# Mutations at the interface of a nanobody with a PadR family regulator

The target is a bacterial PadR family transcriptional regulator.

Target sequence: MAQTFLDNWVTQVRKGLLELSILNAIRPGRRYGYDIVKSLRAMEGLVISEGTIYPILSRFRREGLVEATIEPSPDGPARRYYALTPAGVGLLRRMNAYWEQVKRGLDSTVEKENMP

Starting nanobody sequence (both chains are numbered sequentially): EVQLVESGGGLVQPGGSLTLSCAASGFTFSDYFIAWYRQAPGKKRELVAGIDDEGIIVYADSVKGRFTISRDNAKNSVYLQMNSLRAEDTAVYYCAAQLLSPPSASRPPIYWGQGTLVTVSS

The predicted pose of the binder on its target:
Amino acid sequence: MAQTFLDNWVTQVRKGLLELSILNAIRPGRRYGYDIVKSLRAMEGLVISEGTIYPILSRFRREGLVEATIEPSPDGPARRYYALTPAGVGLLRRMNAYWEQVKRGLDSTVEKENMP
Amino acid sequence: EVQLVESGGGLVQPGGSLTLSCAASGFTFSDYFIAWYRQAPGKKRELVAGIDDEGIIVYADSVKGRFTISRDNAKNSVYLQMNSLRAEDTAVYYCAAQLLSPPSASRPPIYWGQGTLVTVSS
């Protein structure tokens, strides 16, 4: 019962934060899609399958938040690279600001509970 | 079995046009990046044009404005329209298929066709 509740809650938290995490992983600059996947898989608490990340990147492209380019590799297979569009940068800035507001609010609640 | 079958190669005069076709089977065609590569004698194989599952297109600089790639998922086919052909376009042209968004932990194989010869000569 308690473990089932926790598992479901963790799933919902991860779903809610996944899009923010993906956009932040692209933020430093143009990224090869597999490098994005690897960086997200290294994050504690947000381990997500490759099969989940690529459809979200595709949707971000269709929505104008990211752009994608294809480049040949010297060693063989082509690679797809992703970068934030100006619209994506602006949205990410507002998403990070809102997330920070949520974090401060939650931390305030926890701090009150822990104060004598 | 994965198969890629090229057709449409041949002899053409400089300034002429040619359409290459690539018919695919044995995989979910609409999920794949399909590309044309070419290899001239004594040279390395190079990308000419590619089109991915979302319609994103790439061209080699040497063919931009002259070549057009398109796909027809209903026919499992990709086409390369080659206009304003030059002697340096002479090569064997290969169709290739690759997943750019592979399943977890897999490196996708590249599937290759047998090639079709294009000769641009007076």

All structures and changes in binding described here are computational predictions rather than experimental observations.

1. The mutations E54D and I56Y, both in the binder's CDR2, leave predicted binding about the same. The shorter D54 retains the hydrogen bond to target S58 and the salt bridge to R61. Y56 gives up packing against target I70 and hydrogen-bonds to the R61 backbone, so gains and losses may balance. The starting design remains the parent sequence.

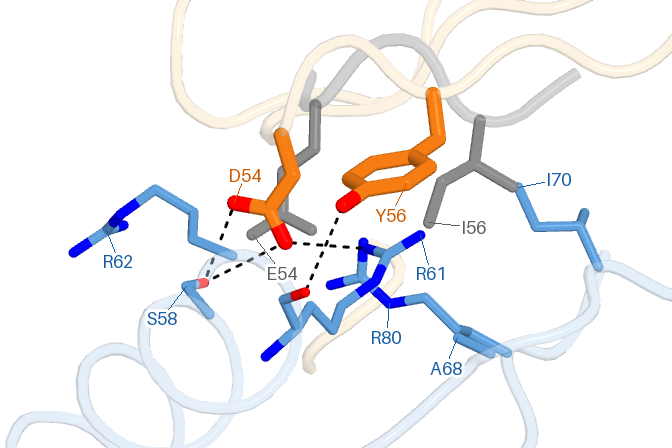
E54D and I56Y are shown near target S58, R61 and I70, with old side chains gray, new ones orange and target residues blue. Throughout, dashed lines are the polar contacts of just the one model drawn; the text counts only contacts that most of the models share.

2. P108M, in CDR3, scores level with the parent sequence and is not kept. Neither proline nor methionine makes a lasting contact with the target, which probably explains the indifference.

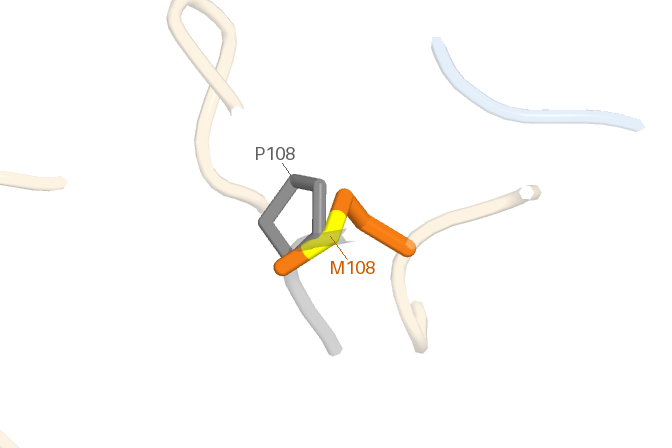
P108M is shown with no target residue near enough to draw.

3. Q98R, also in CDR3, is predicted to weaken binding greatly. Q98 lies against target P77 and hydrogen-bonds to the backbone of A78. The longer, charged arginine may not fit there, but the variant cannot be placed reliably on the target, so its contacts are unknown.

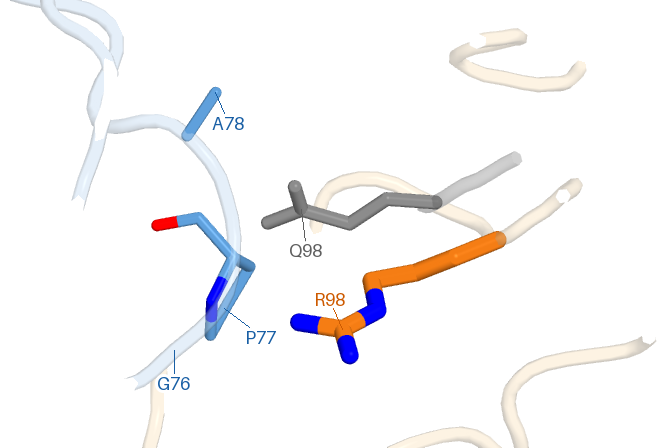
Q98R is shown beside target G76, P77 and A78.

4. A variant pairing D52L in CDR2 with P102L in CDR3 scores far below the parent sequence. Originally, D52 forms a salt bridge with target R80 and touches I70, while P102 rests on target Y54. No dependable binding geometry emerges for the variant. Either the lost charge or the loss of proline's restraint on the loop could be responsible.

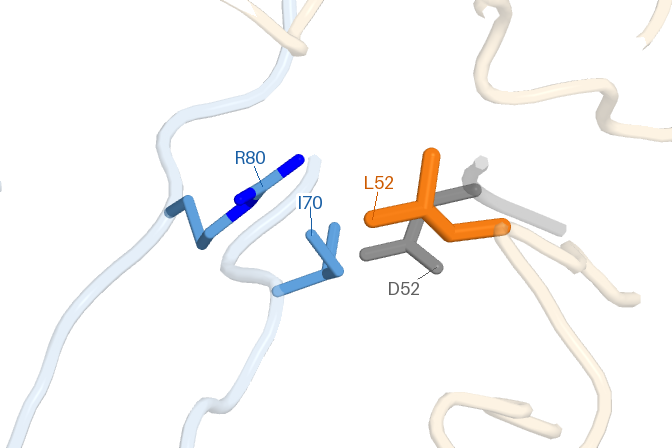
D52L is shown with target I70 and R80.

5. Together, I56L, S101N and P108M are predicted to strengthen binding, and this variant becomes the parent sequence. Whereas I56 touches target R61 and I70, L56 lies along the target strand at A68, T69 and I70. In CDR3, N101 preserves serine's packing against target Y54 and hydrogen bond to R80. Binder M108 still has no steady partner, and binder I110 gains contact with target G76. Leucine's fit to the strand is a plausible contributor, although the variant does not isolate it.

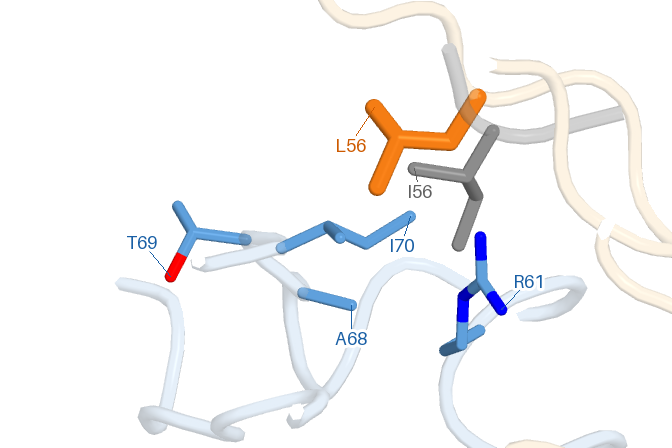
I56L is shown among target R61, A68, T69 and I70.

6. Shortening a CDR3 side chain by I110V is expected to hurt. Valine still reaches target G76 but loses P77. Elsewhere, binder L100 loses target I70 and A78, and binder P102 loses target Y34. New contacts from binder F33, Y37 and Q98 apparently do not make up for this lost nonpolar packing.

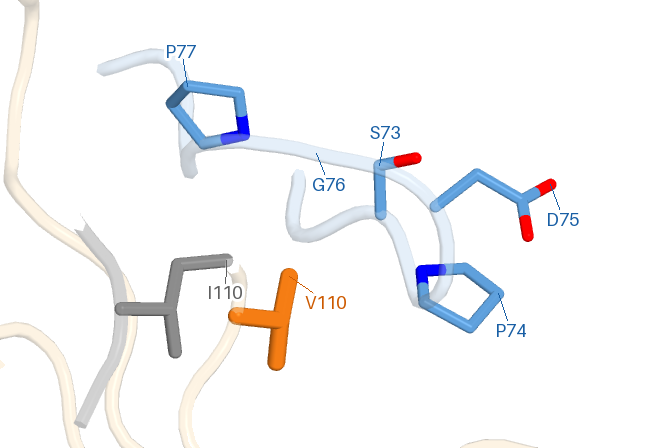
I110V is shown against the target loop from S73 to P77.

7. The combination of L56E, L100Q and P103R is predicted to destabilize the complex severely. In the parent sequence, L56 covers the target strand, L100 meets target I70, A78 and R80, and P103 only grazes target E50. Making both leucines polar may strip the hydrophobic cover from target I70, but the variant yields no trustworthy structure against which to check this.

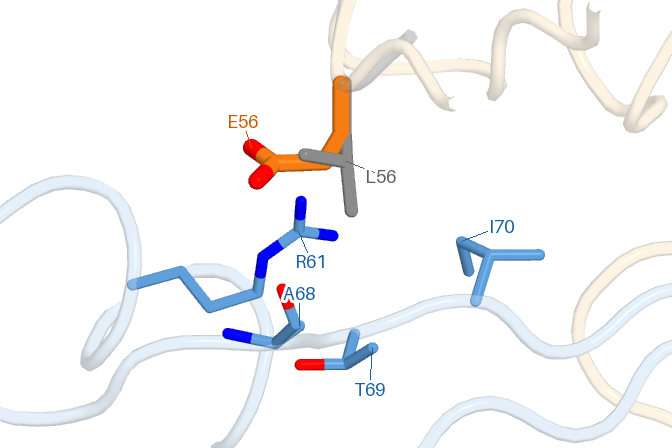
L56E is shown with target R61, A68, T69 and I70.

8. With D53S and V58I in CDR2, the design scores below the parent sequence. Serine cannot keep the salt bridge from D53 to target R80, and binder I110 loses target G76. I58 packs more fully against target I70 than valine does, but the lost charge pair may outweigh that gain.

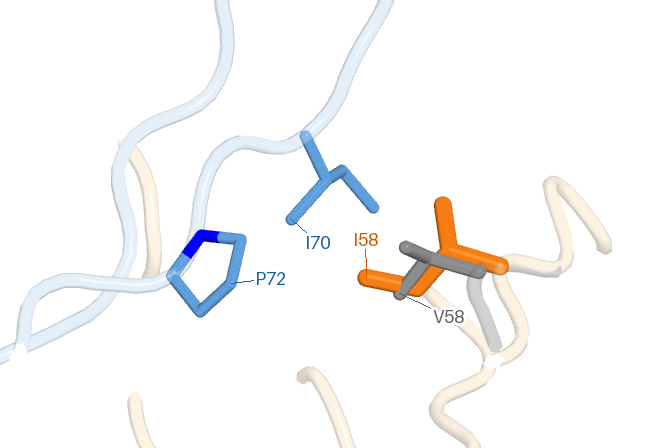
V58I is shown near target I70 and P72.

9. P103T alone is predicted to stabilize the complex and is carried forward. Threonine packs against E50 on a target helix, which proline scarcely reaches. Further along CDR3, R107 gains contact with target P77 as I110 loses target G76. The benefit may come from the direct contact, from a loop freed to settle differently, or from both.

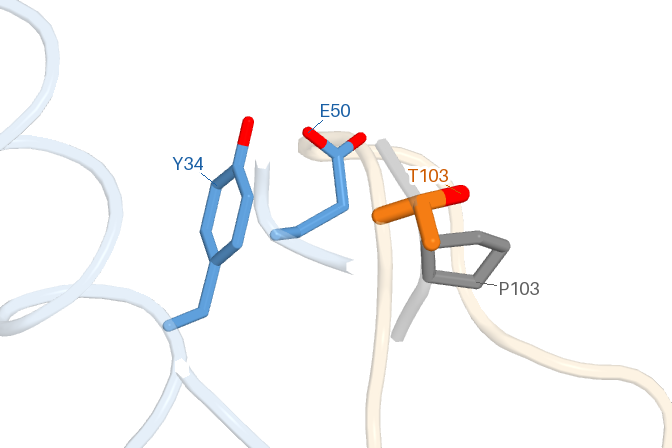
P103T is shown beside target Y34 and E50.

10. L56A, T103P and S104T are jointly predicted to weaken binding. Alanine only brushes the target strand that leucine covers, and restoring P103 gives up the packing against target E50. T104, like serine, makes only glancing contact. Undoing the favorable P103T probably accounts for some of the decline, leaving alanine's share uncertain.

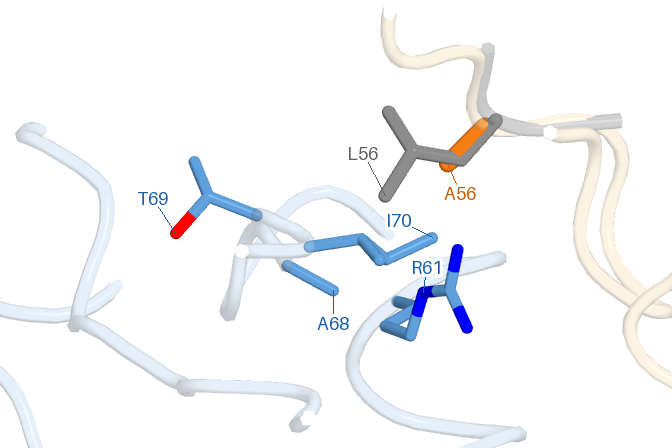
L56A is shown facing target R61, A68, T69 and I70.

11. The CDR3 pair L100Q and S104W scores below the parent sequence. Q100 stays against target R80, adding a backbone hydrogen bond, but loses I70 and A78. Where S104 hardly meets the target, W104 packs against target R41 and makes backbone hydrogen bonds to Y34 and E50. These additions seem insufficient to offset the lost packing and a broken salt bridge between binder D53 and target R80.

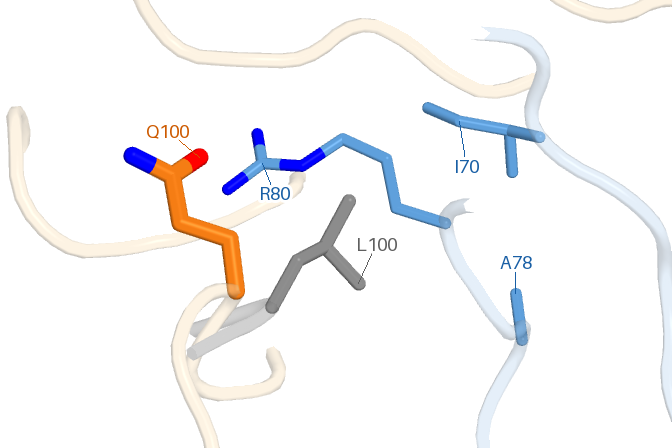
L100Q is shown with target I70, A78 and R80.

12. Predicted binding is essentially unchanged by S104V with A105E, and neither is retained. V104 gains a backbone hydrogen bond to target E50, while E105 loses the one alanine makes to target Y34, and binder R107 leaves target P77. This stretch of CDR3 appears to trade one attachment for another.

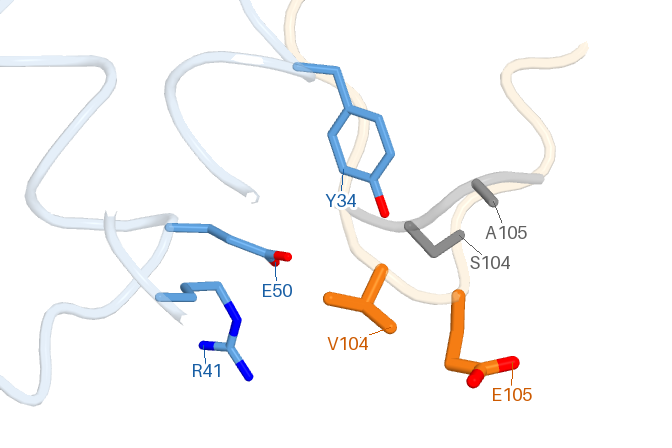
S104V and A105E are shown near target Y34, R41 and E50.

13. L56F with R107K is expected neither to help nor to hurt, so the parent sequence stands. Phenylalanine leans on target R61 instead of the strand. Lysine loses arginine's hydrogen bond to the target D75 backbone and its packing against P77, and binder E54 loses a salt bridge to target R62. The contacts do not explain why these losses cost so little.

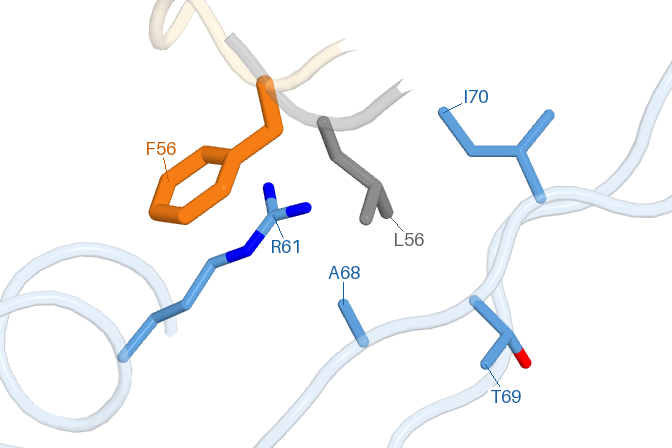
L56F is shown among target R61, A68, T69 and I70.

14. A large loss of binding is predicted for E54W with L100V. E54 hydrogen-bonds to target S58 and pairs with R61 and R62 on the same helix. Tryptophan spreads onto target A68, R80 and Y82 but supplies none of those polar bonds. The smaller V100 loses target I70 and A78, and binder N101 loses its hydrogen bond to target R80. Broader packing apparently cannot replace these interactions, though either mutation could dominate.

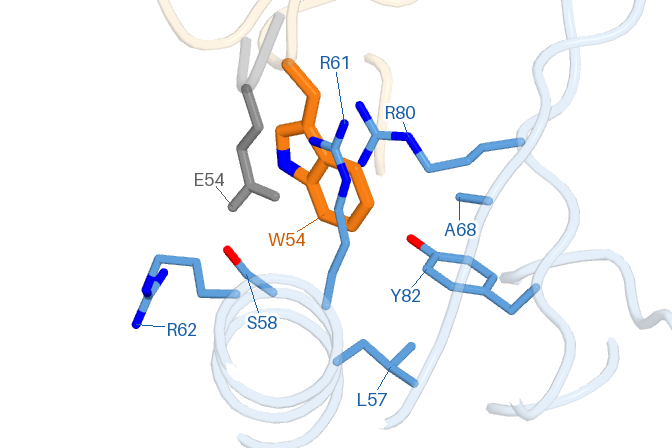
E54W is shown with target S58, R61, R62, A68, R80 and Y82.

15. D53E with M108I scores above the parent sequence and replaces it. The longer E53 keeps the salt bridge to target R80, and I108 settles against target P77, whereas methionine has no stable contact. The new nonpolar contact and a better reach to the arginine are both possible causes.

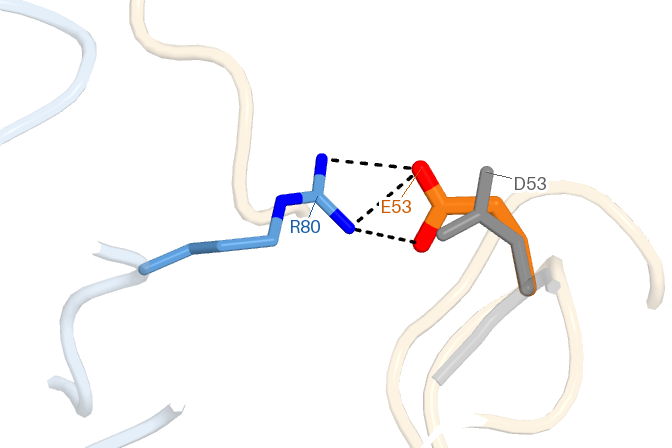
D53E is shown next to target R80.

16. L56I with T103K scores about the same as the parent sequence and is not adopted. Isoleucine exchanges target A68 and T69 for R61 while keeping I70, and binder D52 loses a salt bridge to target R61. K103 still packs against target E50 and adds a backbone hydrogen bond to R41. The two mutations may offset each other, or each may matter little.

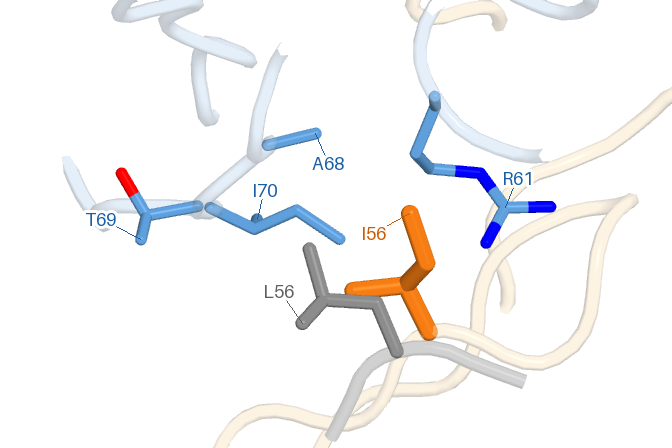
L56I is shown beside target R61, A68, T69 and I70.

The best design is variant 15, which differs from the start by D53E, I56L, S101N, P103T and P108I. It scores far above the starting nanobody, and its interface is predicted with confidence.

Final sequence: EVQLVESGGGLVQPGGSLTLSCAASGFTFSDYFIAWYRQAPGKKRELVAGIDEEGLIVYADSVKGRFTISRDNAKNSVYLQMNSLRAEDTAVYYCAAQLLNPTSASRIPIYWGQGTLVTVSS

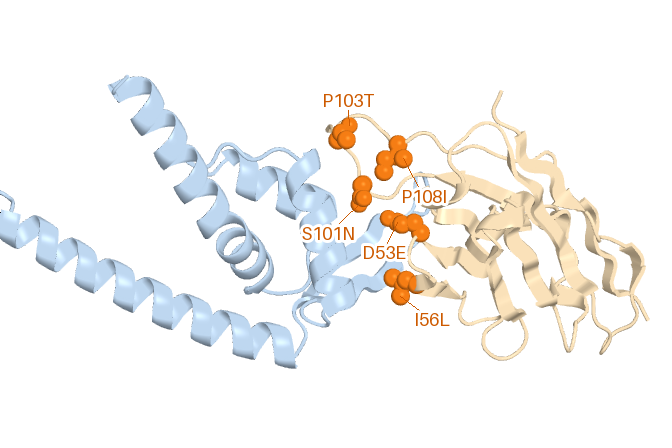
The whole final complex is shown with the target pale blue, the binder pale orange and side chains that differ from the start as orange spheres.

The predictions favor an acidic CDR2 facing the target's arginines: binder D52 pairs with target R61 and R80, E53 with R80, and E54 with R61 and R62. Either acid appears workable at binder positions 53 and 54. They also favor hydrophobic cover over target I70 and its surroundings, supplied by binder F33, L56, V58 and L100, with position 56 seemingly tolerant of other large, uncharged side chains. In CDR3, the preferred arrangement has Q98 hydrogen-bonded to the target A78 backbone, isoleucines at 108 and 110 against target P77, a small polar residue at 101 bonded to target R80, and threonine rather than proline at 103 beside target E50.

The clearest mutations to avoid are Q98R and I110V, each expected to hurt on its own. Every variant that removes an acid from binder positions 52 to 54, replaces L100, or puts alanine or glutamate at 56 also scores lower, although those mutations appear only in combination with others.